# Nanobody recognition of a Mos1 transposase HTH domain-containing protein

The target is a Mos1 transposase HTH domain-containing protein from *Aromia moschata*.

Target sequence: MLSVQMKQRVNLKFLVKLGKNFSEVYAMLKEVYGNECLSRTQVFELFKRFKQGCETTEDDLRPGKHGKNW

Starting nanobody, numbered sequentially along the chain: QVQLVESGGGSVQAGGSLRLSCAASGSIRSFDAMAWFRQAPGKGREGVAVIIGGKKSYDAVKGRFTISQDNAKNTLYLQMNSLKPEDTAMYYCAAVKVSEGSSGGRTYYATEYWGQGTQVTVSS

Nothing here was tested at the bench, and all structures and effects on binding are computed predictions.

## I52L

The first replacement moves the branch point of a hydrophobic side chain in CDR2. The starting design, which serves as the reference, has no reliable placement on the target, so I52 has no known partners. Predicted binding is essentially unchanged. L52 lies against the target's N11 and L15, but these contacts bring no evident advantage, and isoleucine stays.

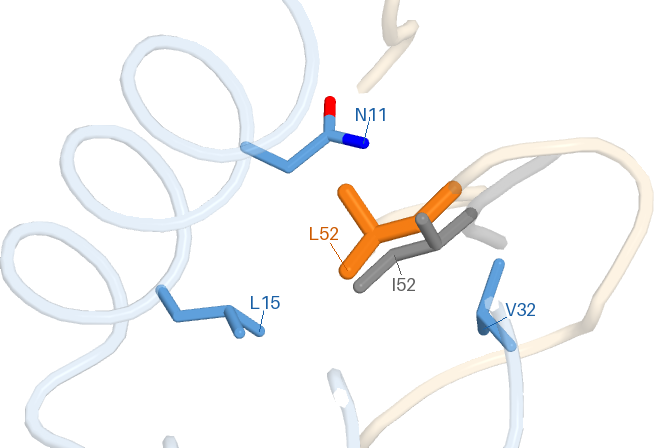
I52L beside target N11, L15 and V32, with the old side chain gray, the new one orange and target residues blue. Only one of the repeated predictions is pictured each time, with dashes for its possible hydrogen bonds; a bond that most other predictions lack is treated as absent in the text.

## V50G

This replacement removes the side chain of V50 in CDR2, whose contacts are also undefined. The mutant scores level with the reference. Its placement remains uncertain, so the tie says little about the valine, which is retained.

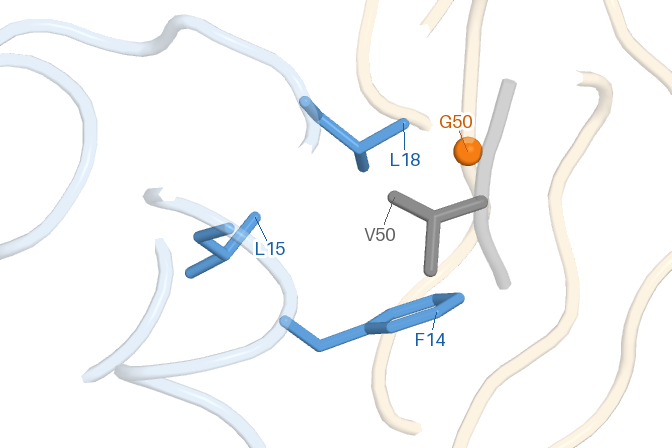
V50G with target F14, L15 and L18.

## A33S + I52V + E100V

CDR1 gains a hydroxyl, CDR2 loses a carbon and CDR3 loses a negative charge, all at positions without established partners. The mutant is predicted to bind about as well as the reference. S33 hydrogen-bonds to target N11 and touches F14, V52 meets target N11, L15 and V32, and V100 rests on target L2. Gains and losses could be cancelling, and none of the three is kept.

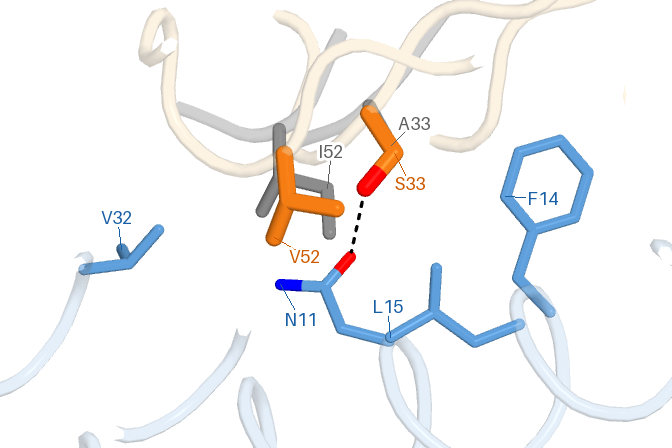
I52V and A33S with target N11, F14, L15 and V32.

## I52P

Proline takes the place of I52, still without assigned contacts. This mutant is predicted to bind worse, and the model finds no convincing position for it. Since leucine and valine were tolerated, proline's constrained backbone and missing amide hydrogen may disturb CDR2. The reference stands.

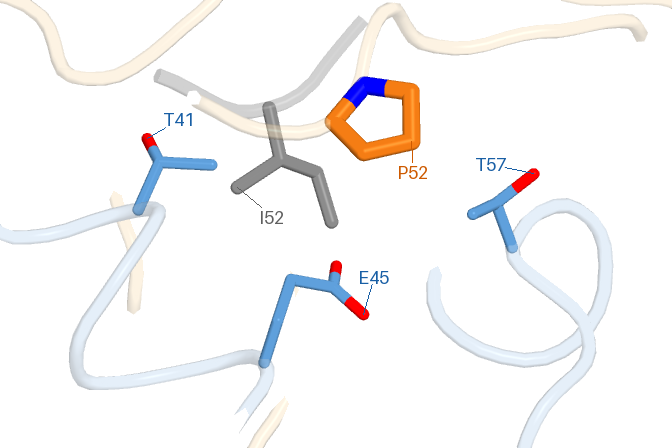
I52P with target T41, E45 and T57, the old binder laid onto the new pose.

## T107P

A proline is introduced in CDR3 at T107, for which no partners can be assigned. The mutant is superior by the score and becomes the reference, now with a pose defined well enough to read contacts from. P107 only grazes target M6, which hardly explains the gain. The ring may instead restrict the long loop to shapes that suit the target.

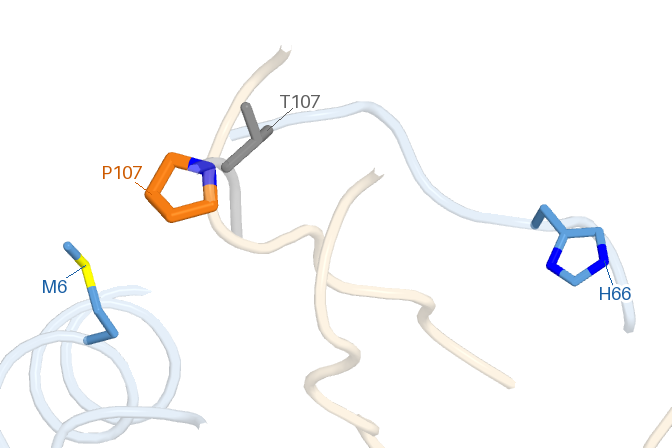
T107P with target M6 and H66.

## D32S

In the reference, D32 of CDR1 forms a salt bridge with target K7. With serine there, the nanobody is predicted to bind worse. The pose shifts, and S32 hydrogen-bonds to target N11. This short side chain appears to be a poor substitute for one that reaches the lysine, and it is discarded.

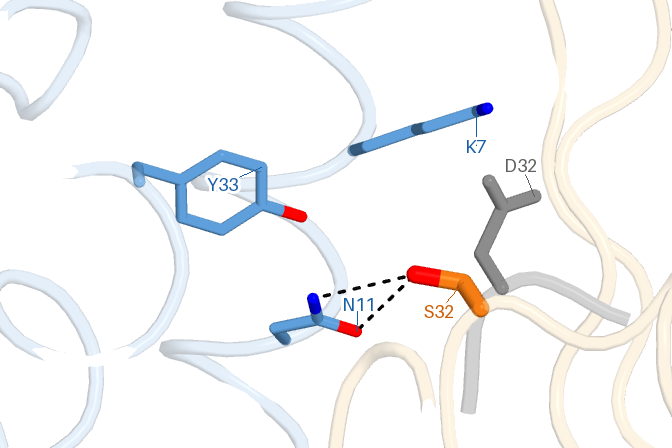
D32S with target K7, N11 and Y33.

## D32Q

The same aspartate, paired with target K7, is exchanged for a longer, neutral amide. The score hardly moves. The pose again shifts, but Q32 stays in contact with K7, suggesting that a negative charge is not essential here. D32 remains in the reference.

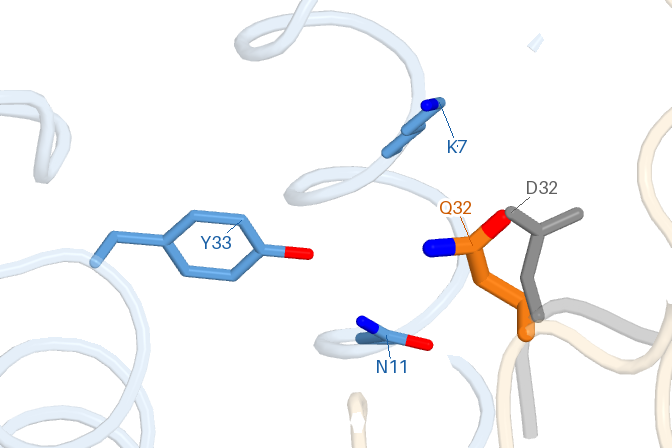
D32Q with target K7, N11 and Y33.

## D32K + A35F + Y113R

These replacements reverse the charge facing target K7, enlarge CDR1's A35 where it contacts target F14 and L18, and put arginine at CDR3's Y113, which has no persistent partner. The mutant is inferior by the score and is set aside. It has no dependable pose. Repulsion between the lysines and crowding by the phenylalanine are both plausible, but the three effects cannot be separated.

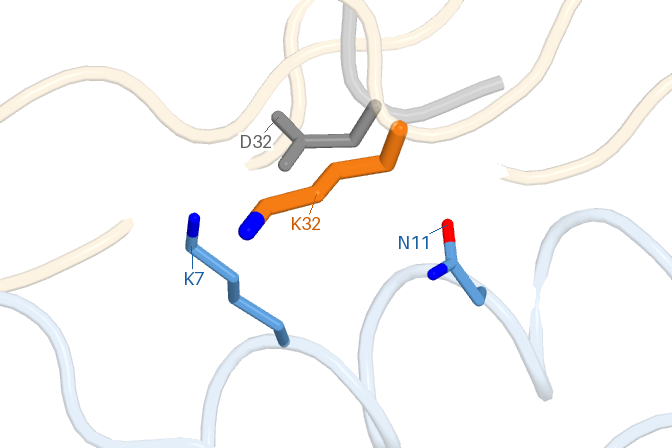
D32K with target K7 and N11, the mutant laid onto the earlier design's pose.

## E112Y

E112 in CDR3 lies along target K17 and forms a salt bridge with it. With tyrosine in its place, the nanobody is predicted to bind better, and the mutant becomes the reference. Y112 keeps contact with K17 and also reaches target F14. Elsewhere, binder F37 and A94 now meet target W70, and binder Y108 meets target L2. An aromatic ring can cover both a phenylalanine and the hydrocarbon stem of a lysine, which probably outweighs the lost ion pair.

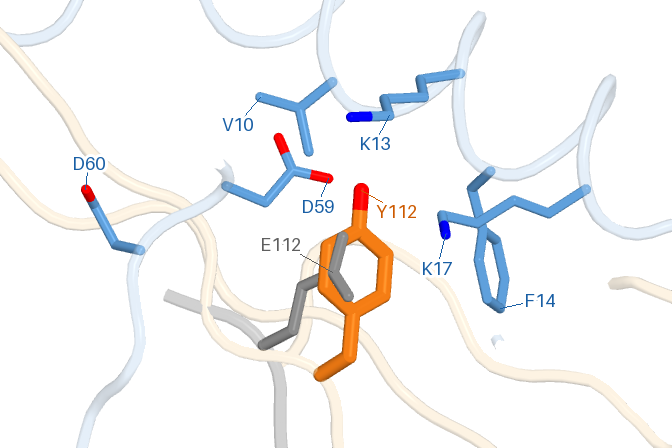
E112Y with target V10, K13, F14, K17, D59 and D60.

## Y109A

Y109, a CDR3 residue with no lasting target contact, is cut back to alanine. Predicted binding stays about the same. A109 also finds no partner, and its neighbor Y108 loses touch with target L2. The ring at 109 seems dispensable, but its removal earns nothing and is not adopted.

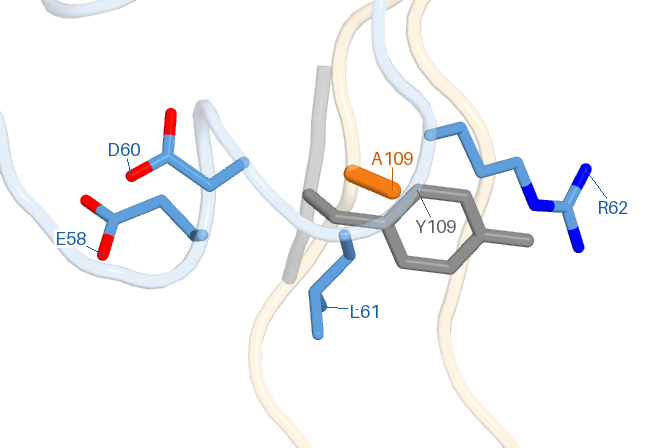
Y109A with target E58, D60, L61 and R62.

## A33Y + M34V + R106K

In CDR1, A33 sits against target F14 and M34 brushes the same ring, while R106 in CDR3 has no regular partner. The triple mutant is predicted to bind far worse and is dropped. The model can no longer place it with confidence. A tyrosine may be too large for the space beside F14, although the other two replacements could also contribute.

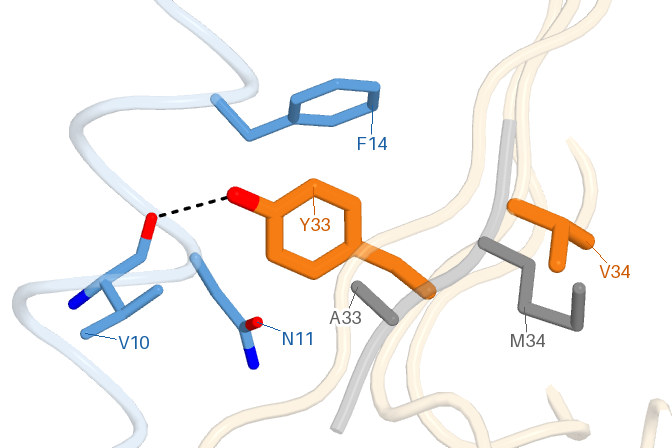
A33Y and M34V with target V10, N11 and F14.

## Y109I

The uncommitted Y109 is now exchanged for a branched aliphatic residue. Mutant and reference score alike. I109 makes no stable target contact, though binder P107 settles against target M6. As with alanine, this side chain seems to matter little, and tyrosine is left in place.

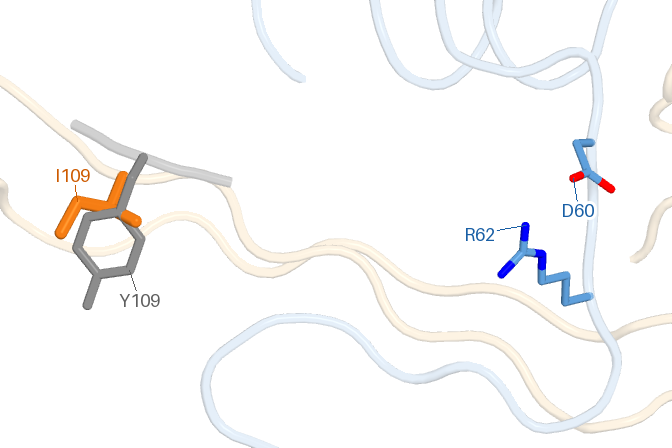
Y109I with target D60 and R62.

## Y112W

Y112, which contacts target F14 and K17, is enlarged to tryptophan. The result is inferior by the score. W112 keeps both partners and adds target K13 and W70, but binder D59 loses its salt bridge to target K20, and binder W114 trades target H66 for K68. The larger ring probably gains its contacts by displacing other parts of the interface. Tyrosine stays.

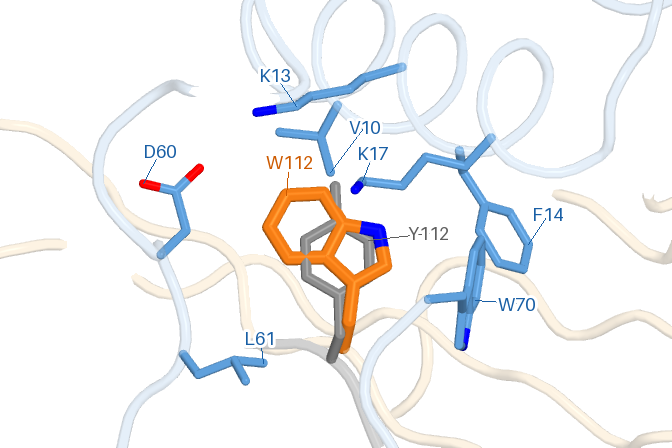
Y112W with target V10, K13, F14, K17, D60, L61 and W70.

## D32N + K55V + A94V

Before replacement, D32 pairs with target K7, K55 in CDR2 lies against target E31 and V32, and A94 at the base of CDR3 contacts target F14 and W70. The mutant is predicted to bind far better, and all three replacements enter the reference.

N32 gives up the salt bridge and only skims target K7 and N11. V55 keeps the lysine's partners and adds target M28, V94 retains both aromatic partners, and binder P107 gains contact with target M6. The valines plausibly fit these largely nonpolar surfaces more snugly, while the earlier glutamine suggests that an amide is tolerated at 32. The gain cannot be assigned to any one replacement.

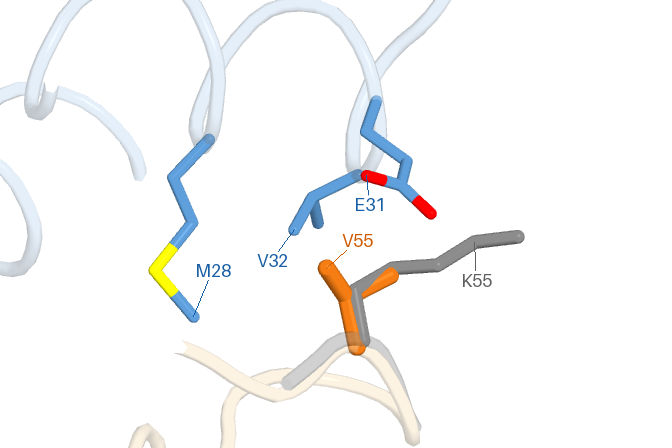
K55V with target M28, E31 and V32.

## A33S + I52L + Y109G

In the reference, A33 touches target F14, I52 spans target N11, L15, M28 and V32, and Y109 makes marginal contact with target K68. The combination is predicted to bind worse and is not kept.

S33 adds a hydrogen bond to target N11, L52 misses M28, and G109 has no steady partner. Binder V50 loses target F14, L18 and M28, while framework residues F37, R45 and G47 gain contacts with target L18, K17 and K20, respectively. The loosened hydrophobic contacts of CDR2 may explain the decline, though their cause is not isolated.

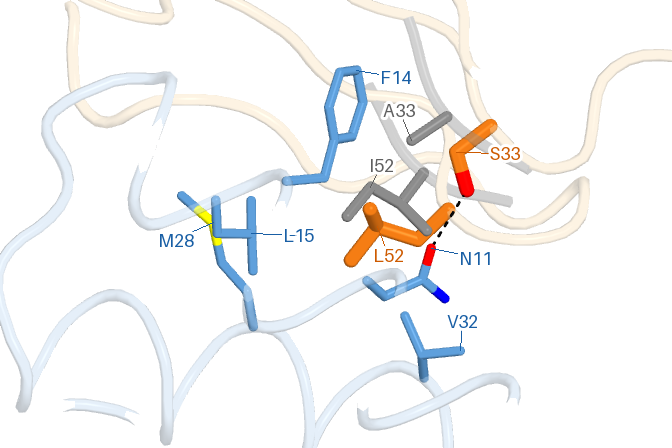
I52L and A33S with target N11, F14, L15, M28 and V32.

## T111N

T111 in CDR3 rests against H66 and G67 in a strand of the target. Asparagine makes no appreciable difference to the score. N111 lightly touches target P63 and K65. Binder Q1 loses target H66, and binder Y112 loses both its contact with target K68 and its backbone hydrogen bond to G67. The contacts do not explain why this costs so little. Threonine is retained.

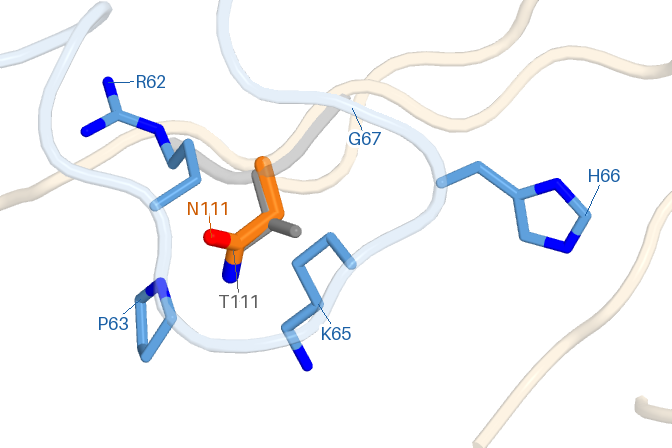
T111N with target R62, P63, K65, H66 and G67.

## A33S

Serine alone now replaces A33, next to target F14. The mutant is inferior by the score, so alanine stays. S33 still touches F14 and hydrogen-bonds to target N11. Binder T111 gains target P63, but binder W114 loses it, and Y112 loses target K68 and the backbone bond to G67.

The hydroxyl may be awkward beside the aromatic ring once the interface is well formed, which would fit its apparent tolerance in the early triple mutant. It may also account for some of the decline with A33S + I52L + Y109G.

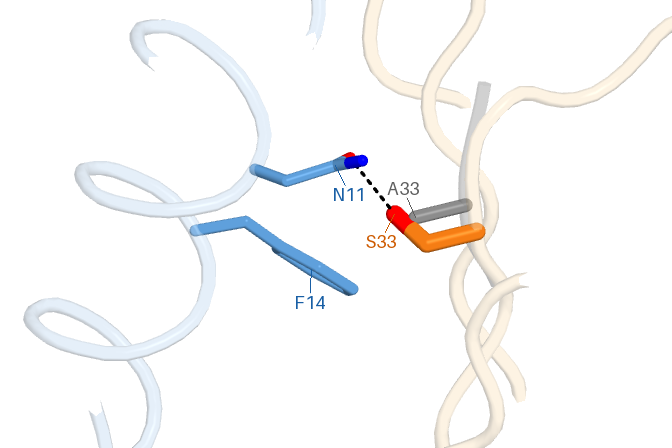
A33S with target N11 and F14.

## What the target asks of a binder

The best design carries D32N + K55V + A94V + T107P + E112Y. It is predicted to bind far better than the starting nanobody, with a confidently modelled interface.

Final sequence: QVQLVESGGGSVQAGGSLRLSCAASGSIRSFNAMAWFRQAPGKGREGVAVIIGGVKSYDAVKGRFTISQDNAKNTLYLQMNSLKPEDTAMYYCVAVKVSEGSSGGRPYYATYYWGQGTQVTVSS

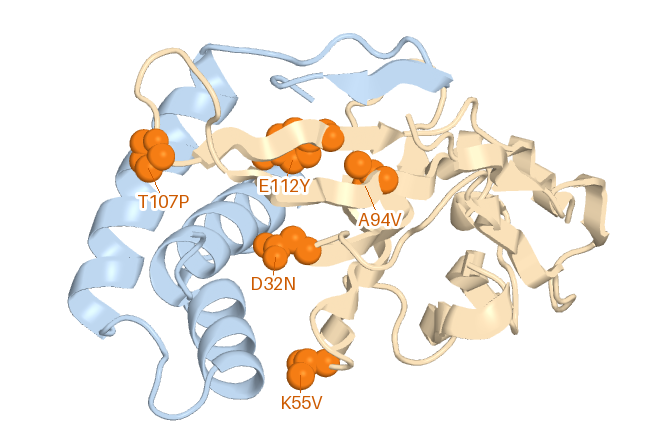
The final complex, with the target pale blue, the binder pale orange and side chains that differ from the start as orange spheres.

The predictions favor nonpolar coverage of the target's helical face around F14. Binder A33, A35, V50, V94, V96 and Y112 surround that ring, while V50, I52 and V55 cover the adjoining patch of target L15, M28 and V32. Alanine at 33 and 35 and compact hydrophobic residues at 50, 52, 55 and 94 suit this surface, although the valines at 55 and 94 were tested only together with N32. At 112, tyrosine is preferred to both glutamate and tryptophan, and it joins binder F37, V94 and W114 around target W70. Proline is favored at 107, beside target M6.

Polar contacts border this core. Binder S57, Y58 and D59 engage target K20, and binder Y112, W114 and G115 form backbone hydrogen bonds with the target strand from G64 to G67. Binder position 32 accepts aspartate or an amide, and position 109 tolerates alanine or isoleucine as well as tyrosine.

The predictions argue against proline at 52, serine at 32 or 33 and tryptophan at 112. Lysine at 32 and aromatic residues at 33 or 35 are also suspect, though they were seen only in combinations. Throughout, the model favors side chains that fit the surface around F14 without unsettling the rest of the interface, even at the price of a salt bridge.